Client: My target is Bacillus subtilis cysteine dioxygenase: MELYECIQDIFGGLKNPSVKDLATSLKQIPNAAKLSQPYIKEPDQYAYGRNAIYRNNELEIIVINIPPNKETTVHDHGQSIGCAMVLEGKLLNSIYRSTGEHAELSNSYFVHEGECLISTKGLIHKMSNPTSERMVSLHVYSPPLEDMTVFEEQKEVLENS

My starting minibinder has 63 residues: MTWKEEAIKRLYAILVALFRLISFLRYKQKKSGSGKDKALMKKLRGELDEIIVDIGDIIDELD

Here is the predicted structure of the unmutated complex.
């Protein structure tokens, strides 16, 4: 069975899905790690691979590949909610609080294979891979991603006199 | 900070603690020599995953 067929069956009928709907749907994909293999891209424009593989009016699905010691930007998802299931490796999720044009690190935690991270509206986060193996995850966002903001980390440090 | 912003902040702190508990249980499950304990830890991780998702919905409702 192809990944697209599973996605169409599981996600194609969703209307205005909740975070719970998205997480439940991701976990219904049989052999998701194996079925996703042909869609894993190596980094190109970003420090990580990104392949948007499905889109309808309600949602968008993206395969993410973060090589060892690579990370995303600190960003939000505009008006979208989302859920991401780790297919390979483990993911360090870092949550930030906005301080205006910058963002300050609040907390970090690992998400392991078969587990999901949750993206609510207004979440500011960074995904990173501090391990020696690649991290592959399957992401769903509803509505499809638009108007994401990239934040600068709070790195401005007053020099100690 | 509004009351909604403070509630969301506190709900995320709970999510972080739940993810860390799941990571701890995953580690202990791998190390255990008891089949009964392994099965219980797997069941608990599943139940905690469901709680995480429910908290996500609550946060989204506040937003």
């Amino acid at each position: 069975m192809e990944l697209y067929e599973c996605i169409q069956d599981i996600f194609g009928g969703l209307k205005n899905p909740s975070v719970k709907d998205l997480a439940t749907s991701l976990k219904q994909i049989p052999n998701a790690a194996k079925l996703s293999q042909p869609y894993i891209k190596e980094p190109d424009q970003y420090a990580y691979g990104r392949n948007a593989i499905y889109r309808n009016n309600e949602l968008e699905i993206i395969v993410i590949n973060i090589p060892p010691n690579k990370e995303t930007t600190v960003h939000d998802h505009g008006q979208s909610i989302g859920c991401a299931m780790v297919l390979e490796g483990k993911l360090l999720n870092s949550i930030y609080r906005s301080t205006g044009e910058h963002a300050e690190l609040s907390n970090s935690y690992f998400v392991h294979e078969g587990e999901c991270l949750i993206s609510t509206k207004g979440l500011i986060h960074k995904m990173s891979n501090p391990t020696s193996e690649r991290m592959v995850s399957l992401h769903v966002y509803s509505p499809p991603l638009e108007d994401m903001t990239v934040f600068e980390e709070q790195k401005e440090v007053l020099e100690n006199s | 900070m509004t009351w909604k912003e403070e509630a969301i902040k506190r709900l995320y702190a709970i999510l972080v603690a739940l993810f860390r508990l799941i990571s701890f249980l995953r580690y202990k499950q791998k190390k255990s020599g008891s089949g009964k304990d392994k099965a219980l830890m797997k069941k608990l991780r599943g139940e905690l995953d469901e709680i995480i998702v429910d908290i996500g919905d609550i946060i989204d409702e506040l937003d």

Where does it sit?

Consultant: Binder helix 1 lies along the target's strands around Tyr109 and Glu115. Helix 2 meets the target helix bearing Val19 and Lys20, and the loop at Thr120 and Lys121. All structures and binding changes here are computed, not measured.

Client: I can only afford improvements. Does Val16 to Ala with Asp63 to Asn qualify? Val16 touches target Asn107 and Tyr109; Asp63, at the tail, touches target Lys121.

Consultant: It qualifies: predicted binding rises greatly, making this the running best. Ala16 keeps both contacts, while Asn63 and binder Asp60 gain hydrogen bonds to Lys121's backbone. The smaller alanine may seat the helix better, but neither mutation can be credited alone.

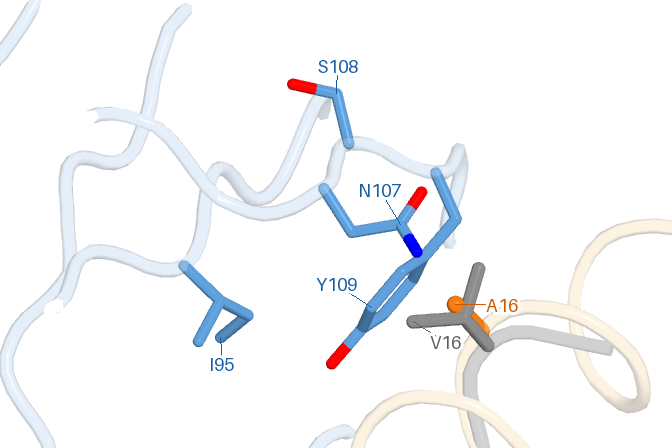
Val16 to Ala beside target Asn107 and Tyr109, with the old side chain gray, the new orange and the target blue. These views use one predicted model apiece and draw its polar contacts as dashes; some don't hold up in repeat predictions, and the text doesn't count them.

Client: Does Ile59 to Gln improve binding? Ile59, on helix 2, rests against target Thr120.

Consultant: No, predicted binding is far worse. Glutamine still reaches Thr120, but contacts elsewhere shift. This spot probably prefers a hydrophobic side chain.

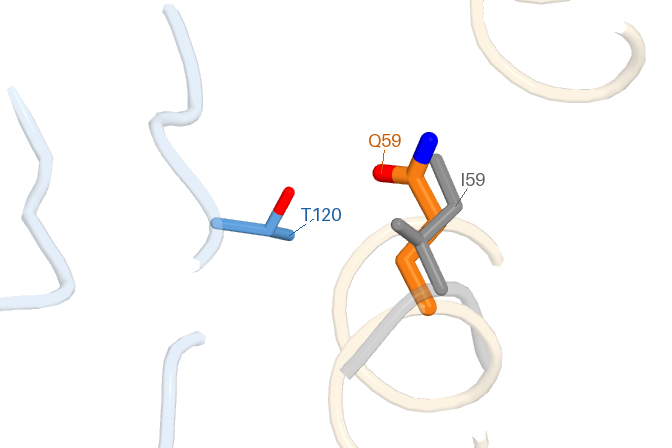
Ile59 to Gln beside target Thr120.

Client: Does Ser23 to Thr with Gly56 to Thr weaken or strengthen the association? Ser23 grazes target Phe110 and His112; Gly56 grazes target Ile118 and Thr120.

Consultant: It weakens it greatly in the prediction. Thr23 meets His112 and Thr56 meets target Val19 and Ile118, but binder Leu15 and Phe19 lose packing. The added bulk may prop the binder away.

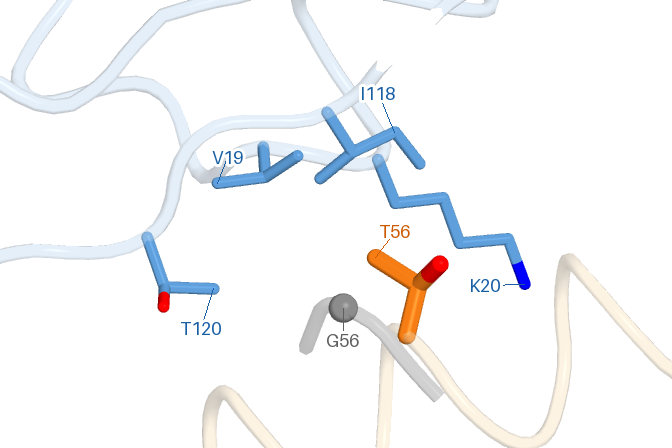
Gly56 to Thr among target Val19, Ile118 and Thr120.

Client: Is Phe19 to Thr likely to make the binder stickier? That helix 1 ring lies against target Tyr109, Val111 and Cys116.

Consultant: No, it is predicted to be less sticky. Threonine retains only Tyr109 and seems too small to cover this hydrophobic patch.

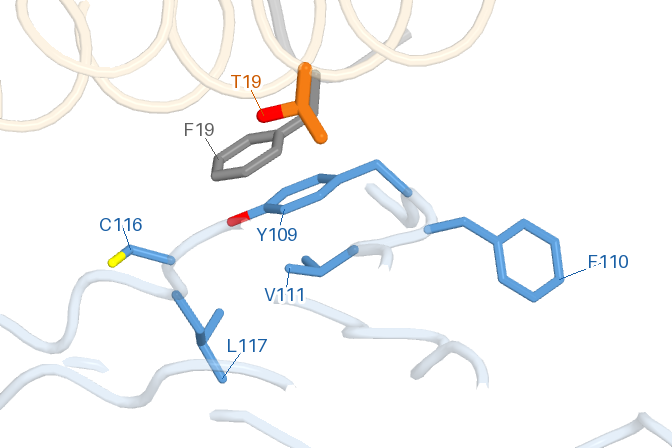
Phe19 to Thr facing target Tyr109, Val111 and Cys116.

Client: What does Ala13 to Thr with Ala16 to Thr do to the complex? Ala13 skims target Asn107; Ala16 touches Asn107 and Tyr109.

Consultant: It weakens the modelled complex. The contacts are unchanged and don't explain why, though threonine generally suits helices less than alanine does.

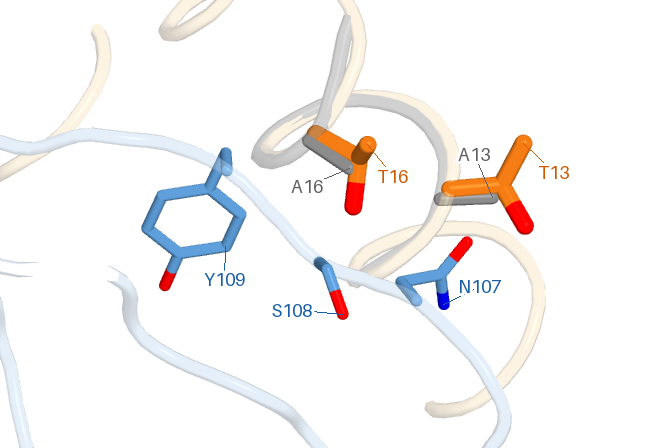
Ala13 to Thr and Ala16 to Thr near target Asn107 and Tyr109.

Client: Assess whether Arg26 to Lys with Val53 to Glu gains or loses affinity. On the target, Arg26 touches His112, hydrogen-bonds to Glu113's backbone and pairs with Glu115; Val53 touches Lys20 and Ala23.

Consultant: It is expected to lose affinity. Glu53 keeps its packing and adds a salt bridge to target Lys27, but Lys26 retains only His112. Losing arginine's polar network may outweigh the gain, though the mutations aren't separated.

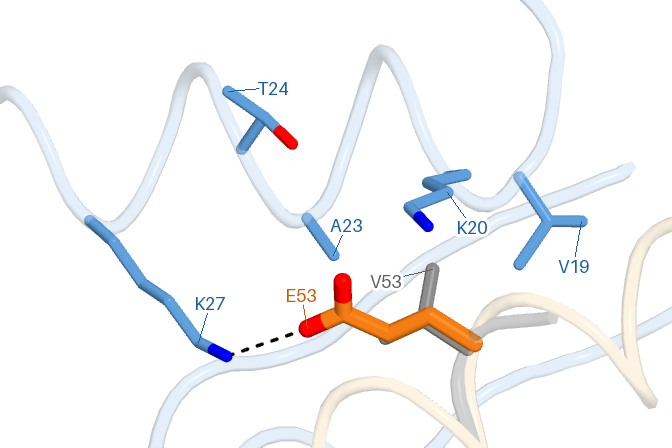
Val53 to Glu beside target Lys20, Ala23 and Lys27.

Client: Does Phe19 to Trp, on the target's Tyr109, Val111 and Cys116 patch, qualify for my budget?

Consultant: It doesn't; predicted binding falls sharply. Tryptophan keeps those contacts and adds target Glu115, while binder Asp57 loses its hydrogen bond to target Val19. The larger ring may disturb the overall fit.

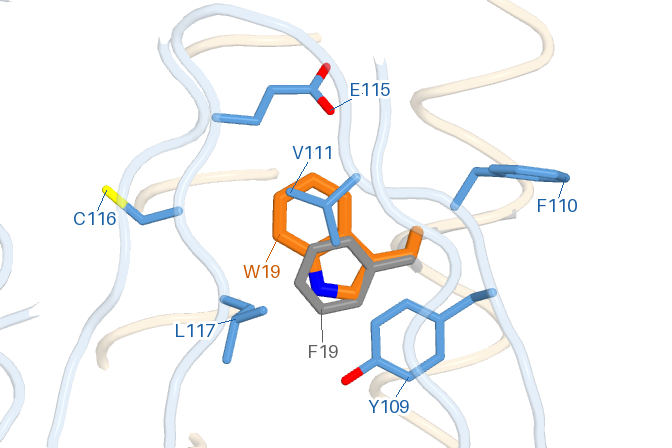
Phe19 to Trp among target Tyr109, Val111, Glu115 and Cys116.

Client: Does the mutant with Tyr12 to Ile and Ser23 to Leu bind better? Tyr12 hydrogen-bonds to target Thr120 and touches Leu123; Ser23 brushes target Phe110 and His112.

Consultant: No, computed binding is worse. Ile12 trades both partners for target Ile95, Leu23 leans on His112, and other helix 1 contacts disappear. The missing hydroxyl or the bulk at 23 could be responsible.

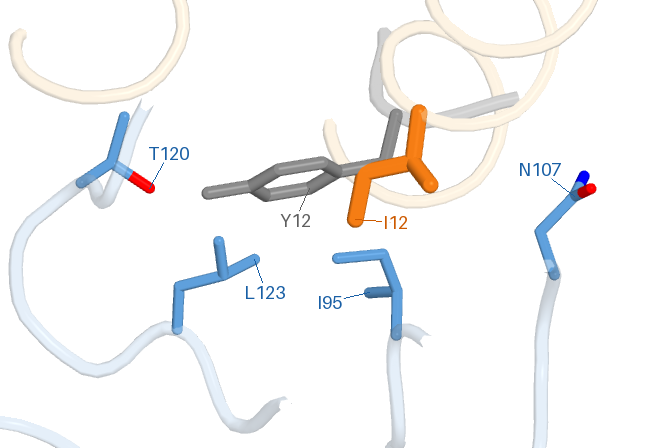
Tyr12 to Ile near target Ile95, Thr120 and Leu123.

Client: Does Ala16 to Gln with Phe19 to Ile weaken or strengthen the association? Ala16 contacts target Asn107 and Tyr109; Phe19 covers target Tyr109, Val111 and Cys116.

Consultant: It greatly weakens the predicted association. Gln16 hydrogen-bonds to Asn107 but leaves Tyr109, Ile19 keeps only Tyr109, and binder Arg20 loses its bond to target Ser108's backbone. A new polar contact apparently cannot replace the lost fit.

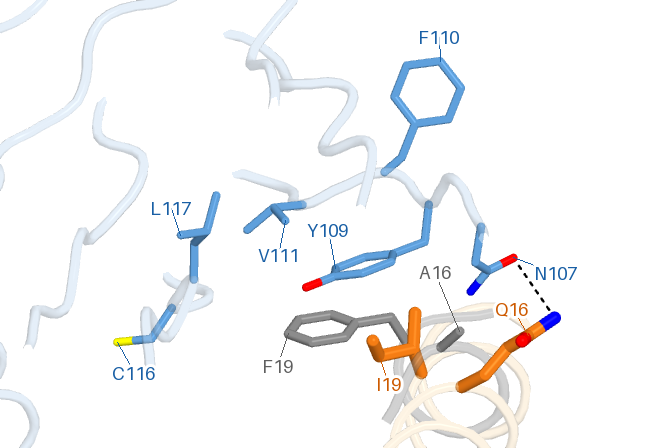
Ala16 to Gln and Phe19 to Ile facing target Asn107, Tyr109 and Val111.

Client: Is Asp60 to Glu likely to be stickier? Asp60, on helix 2, touches target Thr120 and hydrogen-bonds to Lys121's backbone.

Consultant: Yes, it is predicted to be stickier and becomes the running best. Glu60 keeps both interactions and adds packing against target Ile81 and Lys121, although binder Asn63 loses its own Lys121 packing. The extra methylene probably supplies useful reach.

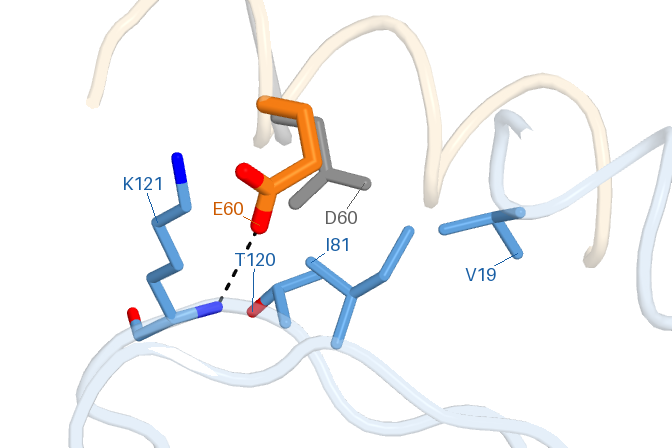
Asp60 to Glu beside target Ile81, Thr120 and Lys121.

Client: What does Asp54 to Trp do to the complex's strength? Asp54 forms a salt bridge with target Lys20.

Consultant: Nothing notable in the prediction, so Asp54 stays. Tryptophan finds no stable target contact, suggesting that the bridge contributes little.

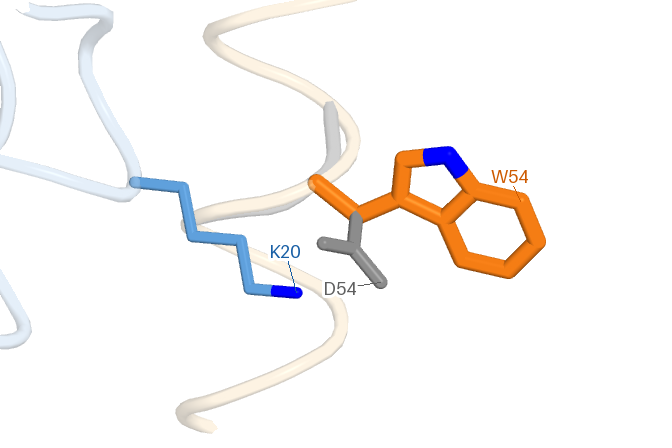
Asp54 to Trp near target Lys20.

Client: Assess Asp49 to Gln for gain or loss of affinity. Asp49, on helix 2, scarcely reaches target Lys27 and Glu115 in the running best.

Consultant: A gain is expected, and this mutant becomes the running best. Gln49 lies against Glu115 and hydrogen-bonds to target Cys116's backbone. A longer, neutral amide probably helps by donating that bond and removing repulsion with Glu115.

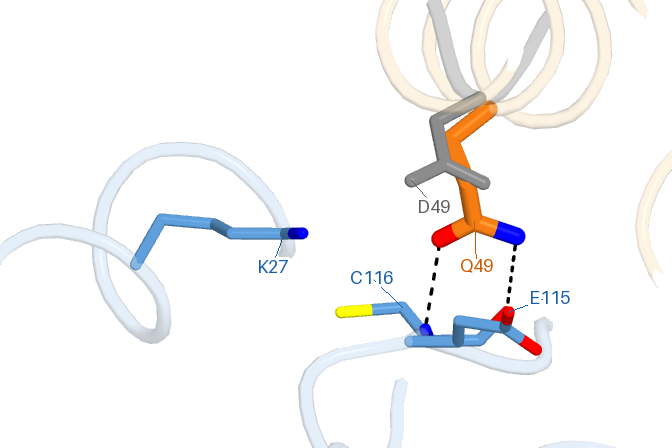
Asp49 to Gln among target Lys27, Glu115 and Cys116.

Client: Does Val53 to Ile earn a place in my budget? Val53 now sits against target Val19, Lys20 and Ala23.

Consultant: It doesn't; predicted binding is flat, so valine stays. Isoleucine touches the same residues, and its extra carbon seems to add little.

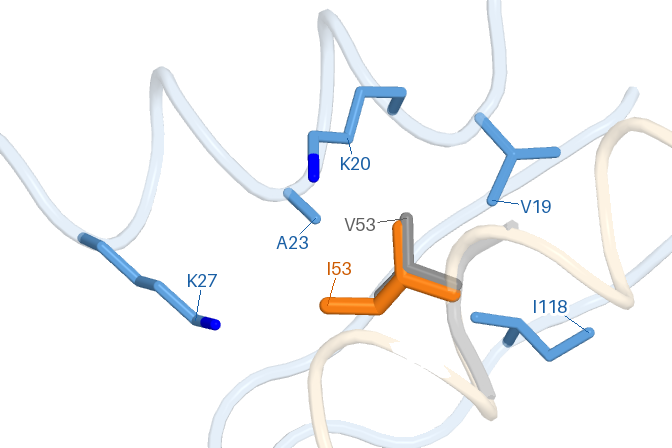
Val53 to Ile against target Val19, Lys20 and Ala23.

Client: Does Asp57 to Gln improve binding? Asp57 touches target Val19 and hydrogen-bonds to the backbones of Val19 and Lys20.

Consultant: No, modelled binding is worse. Gln57 keeps only the Lys20 bond, and binder Val53 loses contact with Val19. A carboxylate probably better suits the exposed backbone NH groups at the start of this target helix.

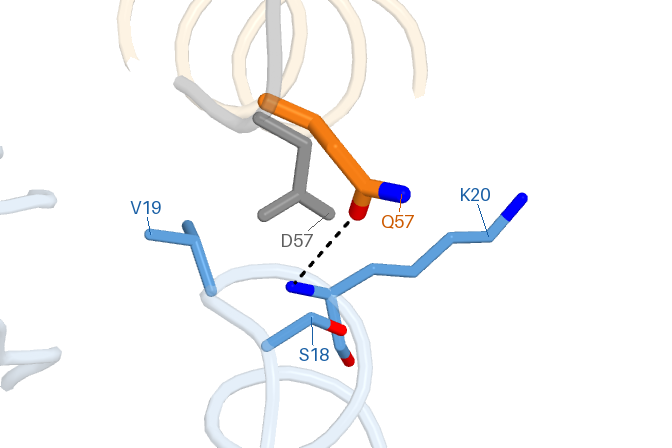
Asp57 to Gln beside target Ser18, Val19 and Lys20.

Client: Does Asp57 to Glu, at those same backbone contacts, weaken or strengthen the association?

Consultant: Neither, by prediction, so Asp57 stays. Glutamate keeps both backbone bonds and adds one to target Ser18, while some contacts elsewhere drop out. Charge seems to matter more than length here.

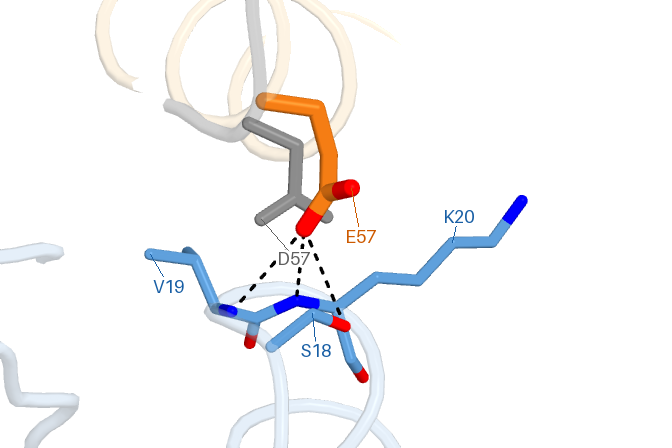
Asp57 to Glu beside target Ser18, Val19 and Lys20.

Client: Which design is best overall?

Consultant: The one carrying Val16 to Ala, Asp49 to Gln, Asp60 to Glu and Asp63 to Asn. It has a confidently modelled interface and is predicted to bind far better than the start: MTWKEEAIKRLYAILAALFRLISFLRYKQKKSGSGKDKALMKKLRGELQEIIVDIGDIIEELN

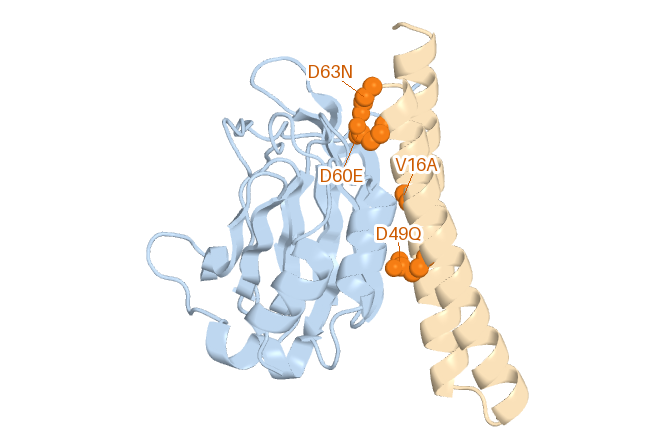
The final complex, with the target pale blue, the binder pale orange and the mutated side chains as orange spheres.

Client: What does this target want from a binder?

Consultant: On binder helix 1, the predictions favor Phe19 over smaller or larger side chains for the target's Tyr109, Val111 and Cys116 patch. They also favor a small Ala16, a hydrogen-bonding Tyr12, and Arg26 pairing with target Glu115, though that evidence comes from double mutants.

On helix 2, they favor a neutral Gln49 reaching the target's backbone, hydrophobic Val or Ile at 53, a carboxylate at 57 and hydrophobic Ile59. Glu60, possibly helped by Asn63 in the tail, holds the target's Lys121 loop. Binder position 54 appears tolerant.

They argue against enlarging binder Ser23 and Gly56 together, and against trading hydrophobic fit or backbone hydrogen bonds for extra contacts.